# A nanobody against a bacterial HD domain-containing protein

The target was a bacterial HD domain-containing protein, and the binder was a 114-residue nanobody (VHH). All structures and binding changes described here were computed, not measured. Residues are numbered sequentially along each chain, without an antibody numbering scheme.

Target sequence: MELKDQYFHSLLKYTKALSVALGFRDLLTHLHSKRVMGLSVQIGKHFGLSNNEINILKIAAEFHDIGKIGIPDHILLKSSAFDEDEWSIMKQHSEIGEKILASAEVKGAQHVALIVRHHHEYYNGLGYPDKLAGKNIPVCARIISIADSYDAMAETRSYSRRRAHSEIMDILHQESGTKHDPELIAVFSEIIETSQYKAGHFNPV

Starting nanobody: QVQLVESGGGLVQAEGSLRLSCLVSGDFASAKYLGWYRQAPGKQREFVARIFLAGSTRYADSVRGRFTISKDNSKKTLYLQMGSLQPEDTAVYYCRLFNTRAYWGQGTQVTVSS

The predicted pose of the binder on its target:
């Protein structure tokens, strides 16, 4: 699917307004989405995606969490661990995000929506919502999954210990081949070391 | 410790072919991926092709369908078969290995004359 510049711009404007609205409910989700987009594009370019694939990735990555707009406040804003029922509701954000993006009825929106639906699939097939495995998961979704995991561990919403970069990389390495695509983990491992999105100590030095 | 030595460069006519080799000494087995990059005079080094440990490959759009990356694990050698060469393919070609850090070869010159 090619995403022409006019359709890309229209889809971006539509979803950007919704992302800003989501930011009023959950600022951390909004800021997280911007960092995930930046990091996903770095992974995608280094991996060798085409320019068209990068355009699709930009939209899907920035708006991968747009479905949180449909999650009840008492779950979305919870500061403690989810129980099984709450987790079941939170998982719906991937499908809600798909529905929001598909509703735009702009060329390319269905492709972006599909990527957003699957950004929590695990490479080993144990993710959600459809339990896709391996290369059956869209490549942009596999990229977003890595960027999302990294940023979530680096930029914890509540004041709790941020994970150090080396700790995050140990976790991602252990998840290579299970949660994450091992080829994309290899690419990520290289690019993150010089990335502006690398997890760091808050130290202005 | 890893060392990479490219060979097989040279002068070739447009539409011709070349095969580049990269001999890896040191820890070949720990490589996550290997690849070829190139740098034309006055330009930035650019990605050409990559092969991952399990054998899947990626190519830059400018070379897709013309170049083929491969490796021989027993010889610890990375290859780049370059076909349908054009003057814009003229560059120094670098072999790269990534494991926990990146290693580069010294480069081999490829010159495509019209």
């Amino acid at each position: 699917m090619e995403l022409k510049d006019q359709y890309f711009h229209s889809l971006l404007k539509y979803t950007k307004a919704l992302s800003v609205a989501l930011g009023f409910r959950d600022l951390l989700t909004h800021l997280h989405s911007k960092r995930v987009m930046g990091l996903s594009v770095q992974i995608g370019k280094h991996f060798g995606l085409s320019n068209n694939e990068i355009n699709i990735l930009k939209i899907a990555a920035e708006f991968h969490d747009i479905g949180k707009i449909g999650i009840p406040d008492h779950i979305l804003l919870k500061s403690s661990a989810f129980d099984e029922d709450e987790w079941s509701i939170m998982k719906q954000h991937s499908e809600i995000g798909e529905k929001i993006l598909a509703s735009a009825e702009v060329k390319g929106a269905q492709h972006v929506a599909l990527i957003v639906r699957h950004h929590h699939e695990y490479y080993n097939g144990l993710g959600y919502p459809d339990k896709l495995a391996g290369k059956n998961i869209p490549v942009c979704a596999r990229i977003i999954s890595i960027a999302d995991s990294y940023d979530a561990m680096a930029e914890t919403r509540s004041y709790s210990r941020r994970r150090a970069h080396s700790e995050i990389m140990d976790i991602l390495h252990q998840e290579s081949g299970t949660k994450h695509d091992p080829e994309l983990i290899a690419v990520f491992s290289e690019i993150i070391e010089t990335s502006q999105y690398k997890a760091g100590h808050f130290n202005p030095v | 410790q890893v060392q990479l030595v490219e060979s097989g460069g040279g002068l070739v006519q447009a539409e011709g072919s070349l095969r580049l080799s990269c001999l890896v000494s040191g820890d070949f087995a720990s490589a996550k991926y290997l690849g070829w990059y190139r740098q034309a005079p006055g330009k930035q080094r650019e990605f050409v092709a990559r092969i991952f440990l399990a054998g899947s490959t990626r190519y830059a759009d400018s070379v897709r369908g013309r170049f083929t990356i491969s490796k021989d694990n027993s010889k610890k050698t990375l290859y780049l078969q370059m076909g349908s060469l054009q003057p814009e393919d003229t560059a120094v070609y670098y072999c790269r290995l990534f494991n926990t850090r990146a290693y580069w070869g010294q480069g081999t010159q490829v010159t495509v004359s019209s």

The starting design sat across two helical stretches of the target, one carrying H46 and F47, the other running from E183 to E190. In CDR1, K32 rested on target A186, while Y33 hydrogen-bonded to target H46 and E190 and lay against A186 and V187.

In CDR2, F52 covered target F47, E183 and V187, and S56 hydrogen-bonded to E183. Binder R50 and R58 bonded to the target backbone between H46 and G48. In CDR3, R96 formed a salt bridge with target E190, and F98 leaned on S189 and E190.

Each step was compared with the reference, the best design up to that point. All substitutions were in the nanobody.

## The contacts around target E190

Step 1 combined Y33H, R58Q, Y59H and F98D. The modelled interaction got much weaker, and no reliable pose emerged. Histidine may have been too short to bridge target H46 and E190 as tyrosine had, and aspartate brought a negative charge toward E190. Binder R58 had also bonded to the backbone of target F47 and G48, whereas Y59 only grazed G48.

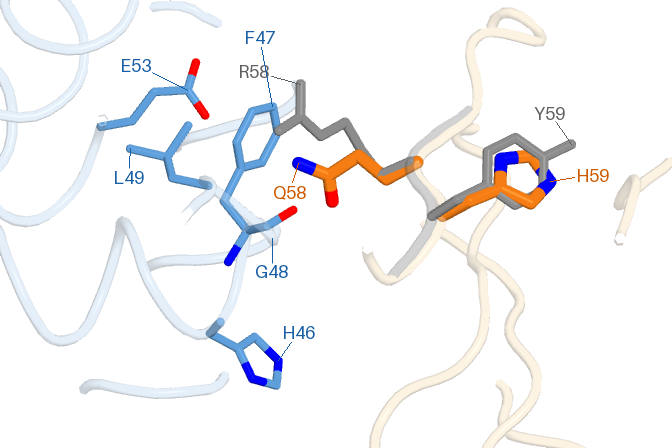
R58Q and Y59H near target F47, G48 and E53, with old side chains gray, new ones orange and target residues blue. Dashes in these pictures mark polar contacts in a single prediction; a bond that most other predictions lack is treated as absent in the text.

Step 2 introduced K32H, S56Y and R96M, which were predicted to be strongly deleterious. The complex could not be placed with confidence. Methionine could not keep the salt bridge to target E190, though the changes beside target A186 and E183 may also have contributed.

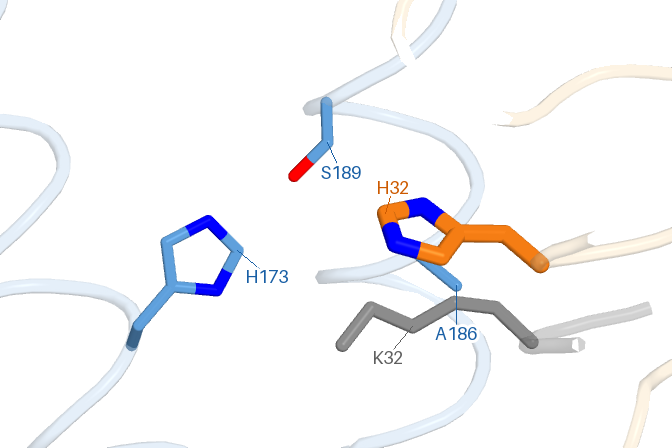
K32H near target H173, A186 and S189.

Step 3 tested F98A alone, and the modelled interaction weakened sharply. Phenylalanine had lain against target S189 and E190, and with alanine no dependable pose remained. The ring may have supported the contact, the shape of CDR3, or both.

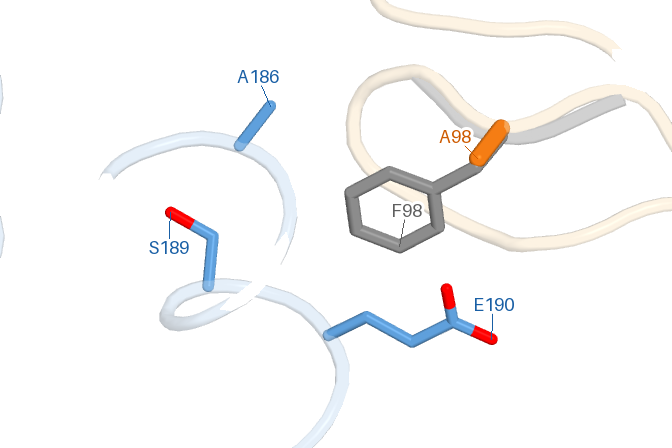
F98A near target A186, S189 and E190.

Step 4 made Y33G, R50G, S56N and R96N, a set predicted to be highly deleterious. The glycines removed side chains that had bonded to target H46, and asparagine at 96 offered no charge for E190. So many simultaneous losses plausibly explained why the binding mode became uncertain.

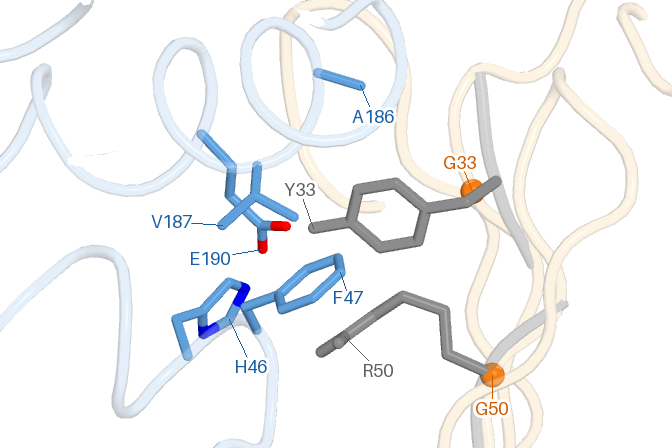
Y33G and R50G near target H46, F47, V187 and E190.

In step 5, Y33N, S56R and F98L left the modelled interaction far weaker, without a trustworthy pose. Asparagine could form hydrogen bonds but lacked the ring that had covered target A186 and V187. Arginine at 56 matched target E183 in charge, yet may have been too long for a place held by serine.

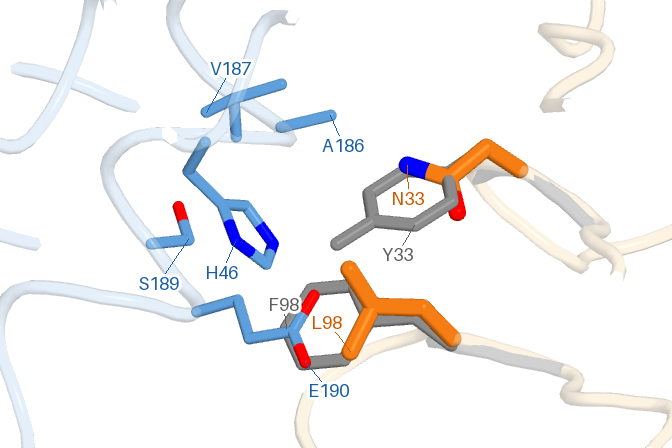
Y33N and F98L near target H46, A186, S189 and E190.

Step 6 brought Y33I, F52Y, R96E and F98G, and the predicted effect was severely deleterious. No convincing complex formed. Isoleucine could not make the hydrogen bonds of Y33, and glutamate at 96 probably repelled target E190. The effect of the extra hydroxyl at 52 could not be separated out.

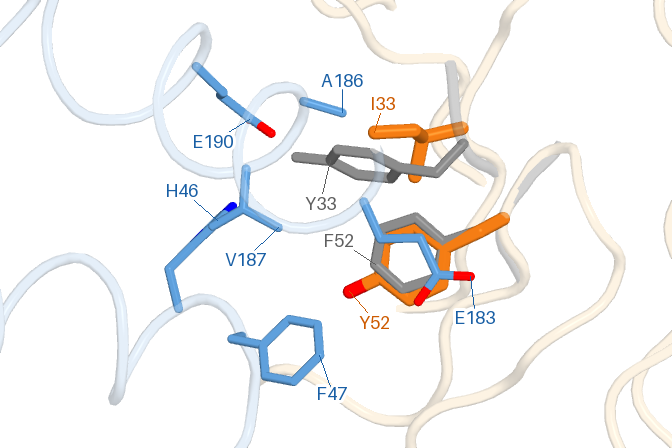
Y33I and F52Y near target H46, F47, E183 and V187.

## CDR2 and target E183

Step 7 combined A54S, S56T, N99G and A102P. The modelled interaction got much stronger. Binder S54 made a hydrogen bond to target E183, where alanine had no steady contact. T56 kept the existing bond to E183 and also nestled against it. Two short hydroxyl side chains thus shared one carboxylate, a plausible source of the gain.

The CDR3 substitutions added no contacts but may have altered the loop's shape. Elsewhere, binder D61 reached target S50 and N51, R58 traded its bond to the G48 backbone for packing, and R50 lost its bond to the F47 backbone. This variant became the reference.

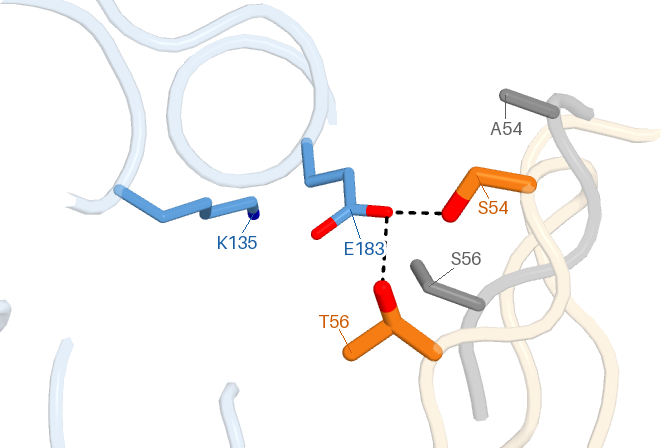
S56T and A54S near target K135 and E183.

Step 8 tried Y33M, S54D, T56Y and R96E, which were predicted to be very deleterious and gave no reliable pose. Acidic side chains now replaced partners of both target E183 and E190, so repulsion was a likely factor. The tyrosine hydroxyl at 33 and the compact threonine at 56 were also gone.

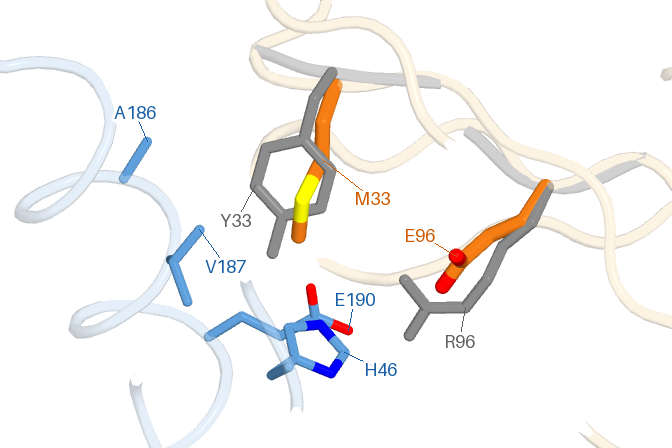
Y33M and R96E near target H46, V187 and E190.

Step 9 was the single substitution F52L. It weakened the modelled interaction greatly. Phenylalanine had spanned target F47, E183 and V187, while the leucine variant could not be confidently positioned. Hydrophobicity alone seemed insufficient here, and the broad, flat ring probably mattered.

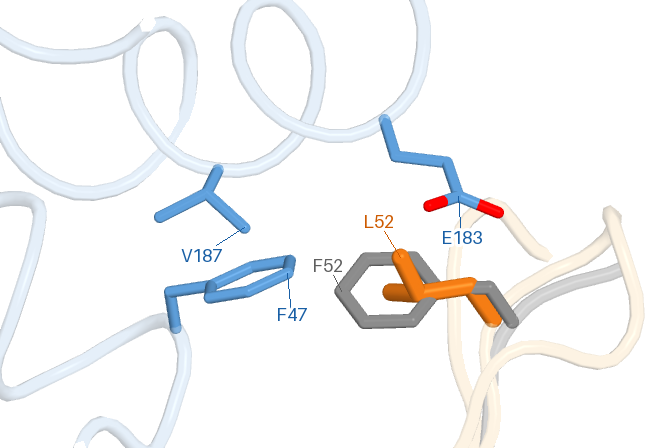
F52L near target F47, E183 and V187.

## CDR3 and the edges of the interface

Step 10 made F98P alone, which was predicted to be beneficial. Phenylalanine had pressed against target E190, whereas proline only brushed it, so the contacts did not explain the gain. Since alanine had been deleterious here in the starting design, smaller size was an unlikely explanation. Proline may instead have held the backbone in a useful shape alongside binder G99 and P102. The substitution was carried forward.

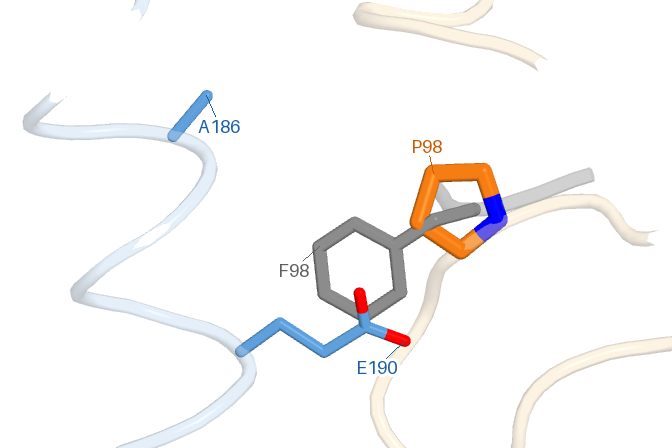
F98P near target A186 and E190.

With R96K, G99Y and P102T in step 11, the modelled interaction became far weaker and the pose unreliable. Lysine kept the positive charge but lacked arginine's forked group for engaging target E190. Binder G99 and P102 had only skimmed E190, but replacing them may have reshaped CDR3.

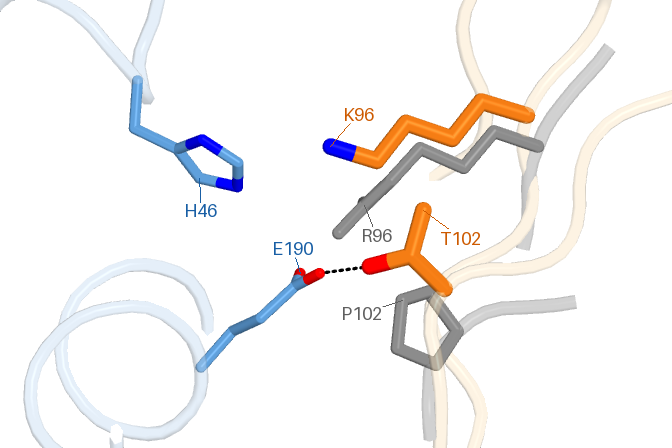
R96K and P102T near target H46 and E190.

Step 12 introduced L34M, L53K and R101K, and the modelled interaction got stronger. None of these positions touched the target steadily, before or after. Binder T56 and P98 settled more closely against target E183 and E190 respectively, suggesting an indirect effect that could not be assigned to one substitution. All three joined the reference.

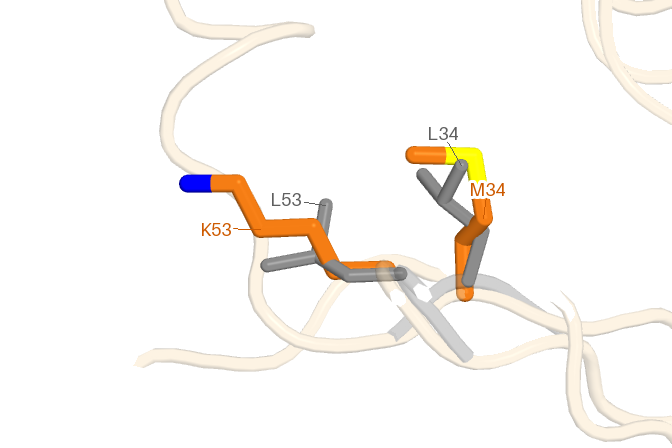
L34M and L53K, with no target residue close enough to be drawn.

## The ridge from target F47 to E183 and V187

Step 13 combined S54G, T56F, P98I and G99Q, with a strongly deleterious predicted effect and no secure pose. Both hydroxyls facing target E183 were removed, including that of T56, which in the reference also bonded to target K135. CDR3 simultaneously lost a proline and a glycine that may have set its shape.

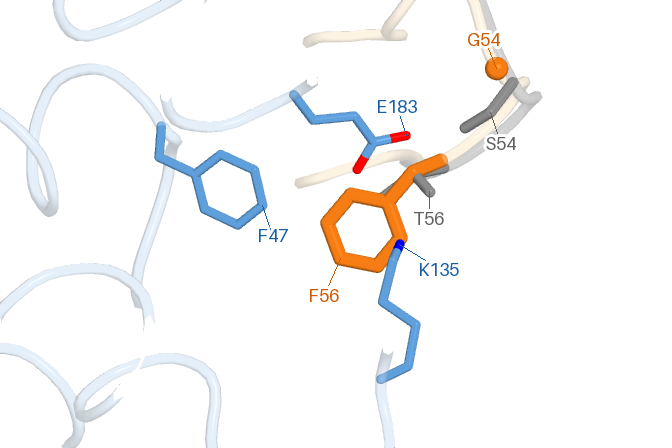
T56F and S54G near target F47, K135 and E183.

Step 14 made F52L, T56W, R58L and R96L. The modelled interaction got much weaker, and the complex was no longer well defined. F52L had already been deleterious alone. The other two leucines could not maintain the salt bridges from binder R58 to target E53 and from R96 to E190, and tryptophan may have crowded E183.

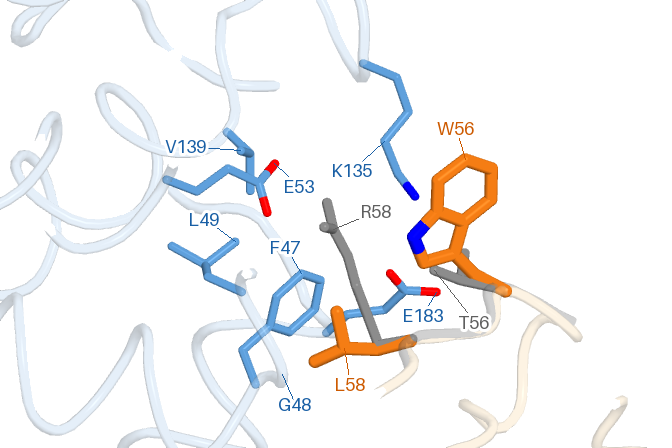
R58L and T56W near target F47, E53, K135 and E183.

Step 15 tested Y33K by itself, and it was predicted to be highly deleterious. Tyrosine had bonded to target H46 and E190 while resting on H46, A186 and V187, but lysine gave no dependable pose. A flexible positive chain apparently could not replace a rigid ring with a hydroxyl, even beside a glutamate.

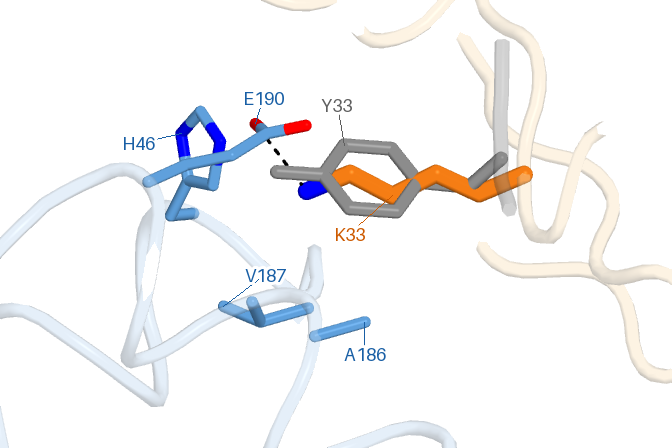
Y33K near target H46, A186, V187 and E190.

In step 16, F52K alone made the modelled interaction far weaker, leaving the pose uncertain. Although target E183 was nearby, the phenylalanine had also covered the nonpolar F47 and V187. As with leucine, losing the ring was the likely cost.

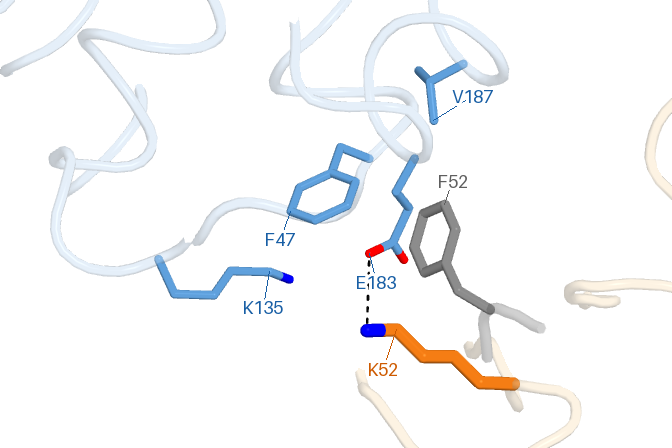
F52K near target F47, E183 and V187.

Step 17 combined A29P, T56S, P98Y and G99N, which were predicted to be strongly deleterious. Binder S56 kept the hydrogen bond to target E183 but lost threonine's packing there and its bond to K135. Y98 still lay against target E190, N99 lost glycine's faint contact with it, and position 29 remained without a steady contact. These modest losses hardly explained so large a drop, and a change in loop shape may have contributed.

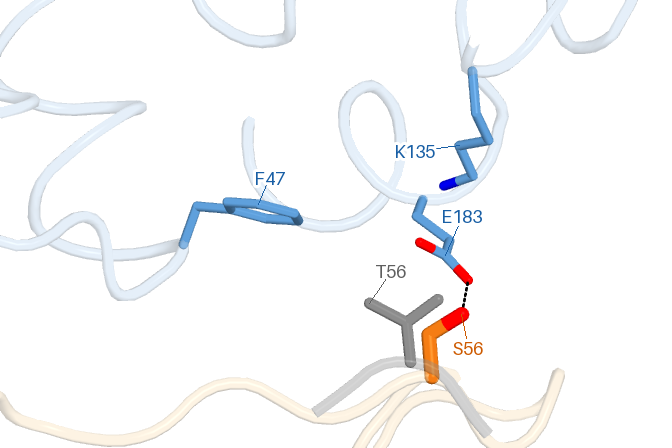
T56S near target F47, K135 and E183.

## The final complex

The best design overall came from step 12. It carried L34M, L53K, A54S, S56T, F98P, N99G, R101K and A102P. Its modelled interaction was much stronger than that of the start, and its interface was predicted with confidence.

Final nanobody: QVQLVESGGGLVQAEGSLRLSCLVSGDFASAKYMGWYRQAPGKQREFVARIFKSGTTRYADSVRGRFTISKDNSKKTLYLQMGSLQPEDTAVYYCRLPGTKPYWGQGTQVTVSS

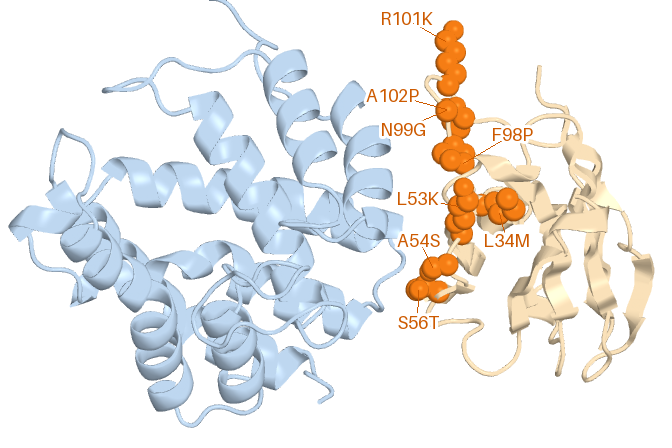
The final complex, with the target pale blue, the binder pale orange and side chains differing from the start as orange spheres.

## What the target wants from a binder

The predictions favored two aromatic anchors: binder Y33, bridging target H46 and E190, and binder F52, covering target F47 and V187. Single substitutions supported both.

They also favored short hydroxyl side chains at binder 54 and 56 facing target E183, and arginines at 58 and 96 paired with target E53 and E190. Binder R50 held the target H46 backbone, and D61 reached S50 and N51. These preferences were less certain, because the positions changed only in combinations or, for D61, not at all. In CDR3, proline was favored at 98, in the company of G99 and P102.

The predictions argued against replacing either aromatic anchor with lysine, and against leucine at 52 or alanine at 98. More tentatively, they disfavored bulky side chains at 56 and acidic ones facing target E183 or E190.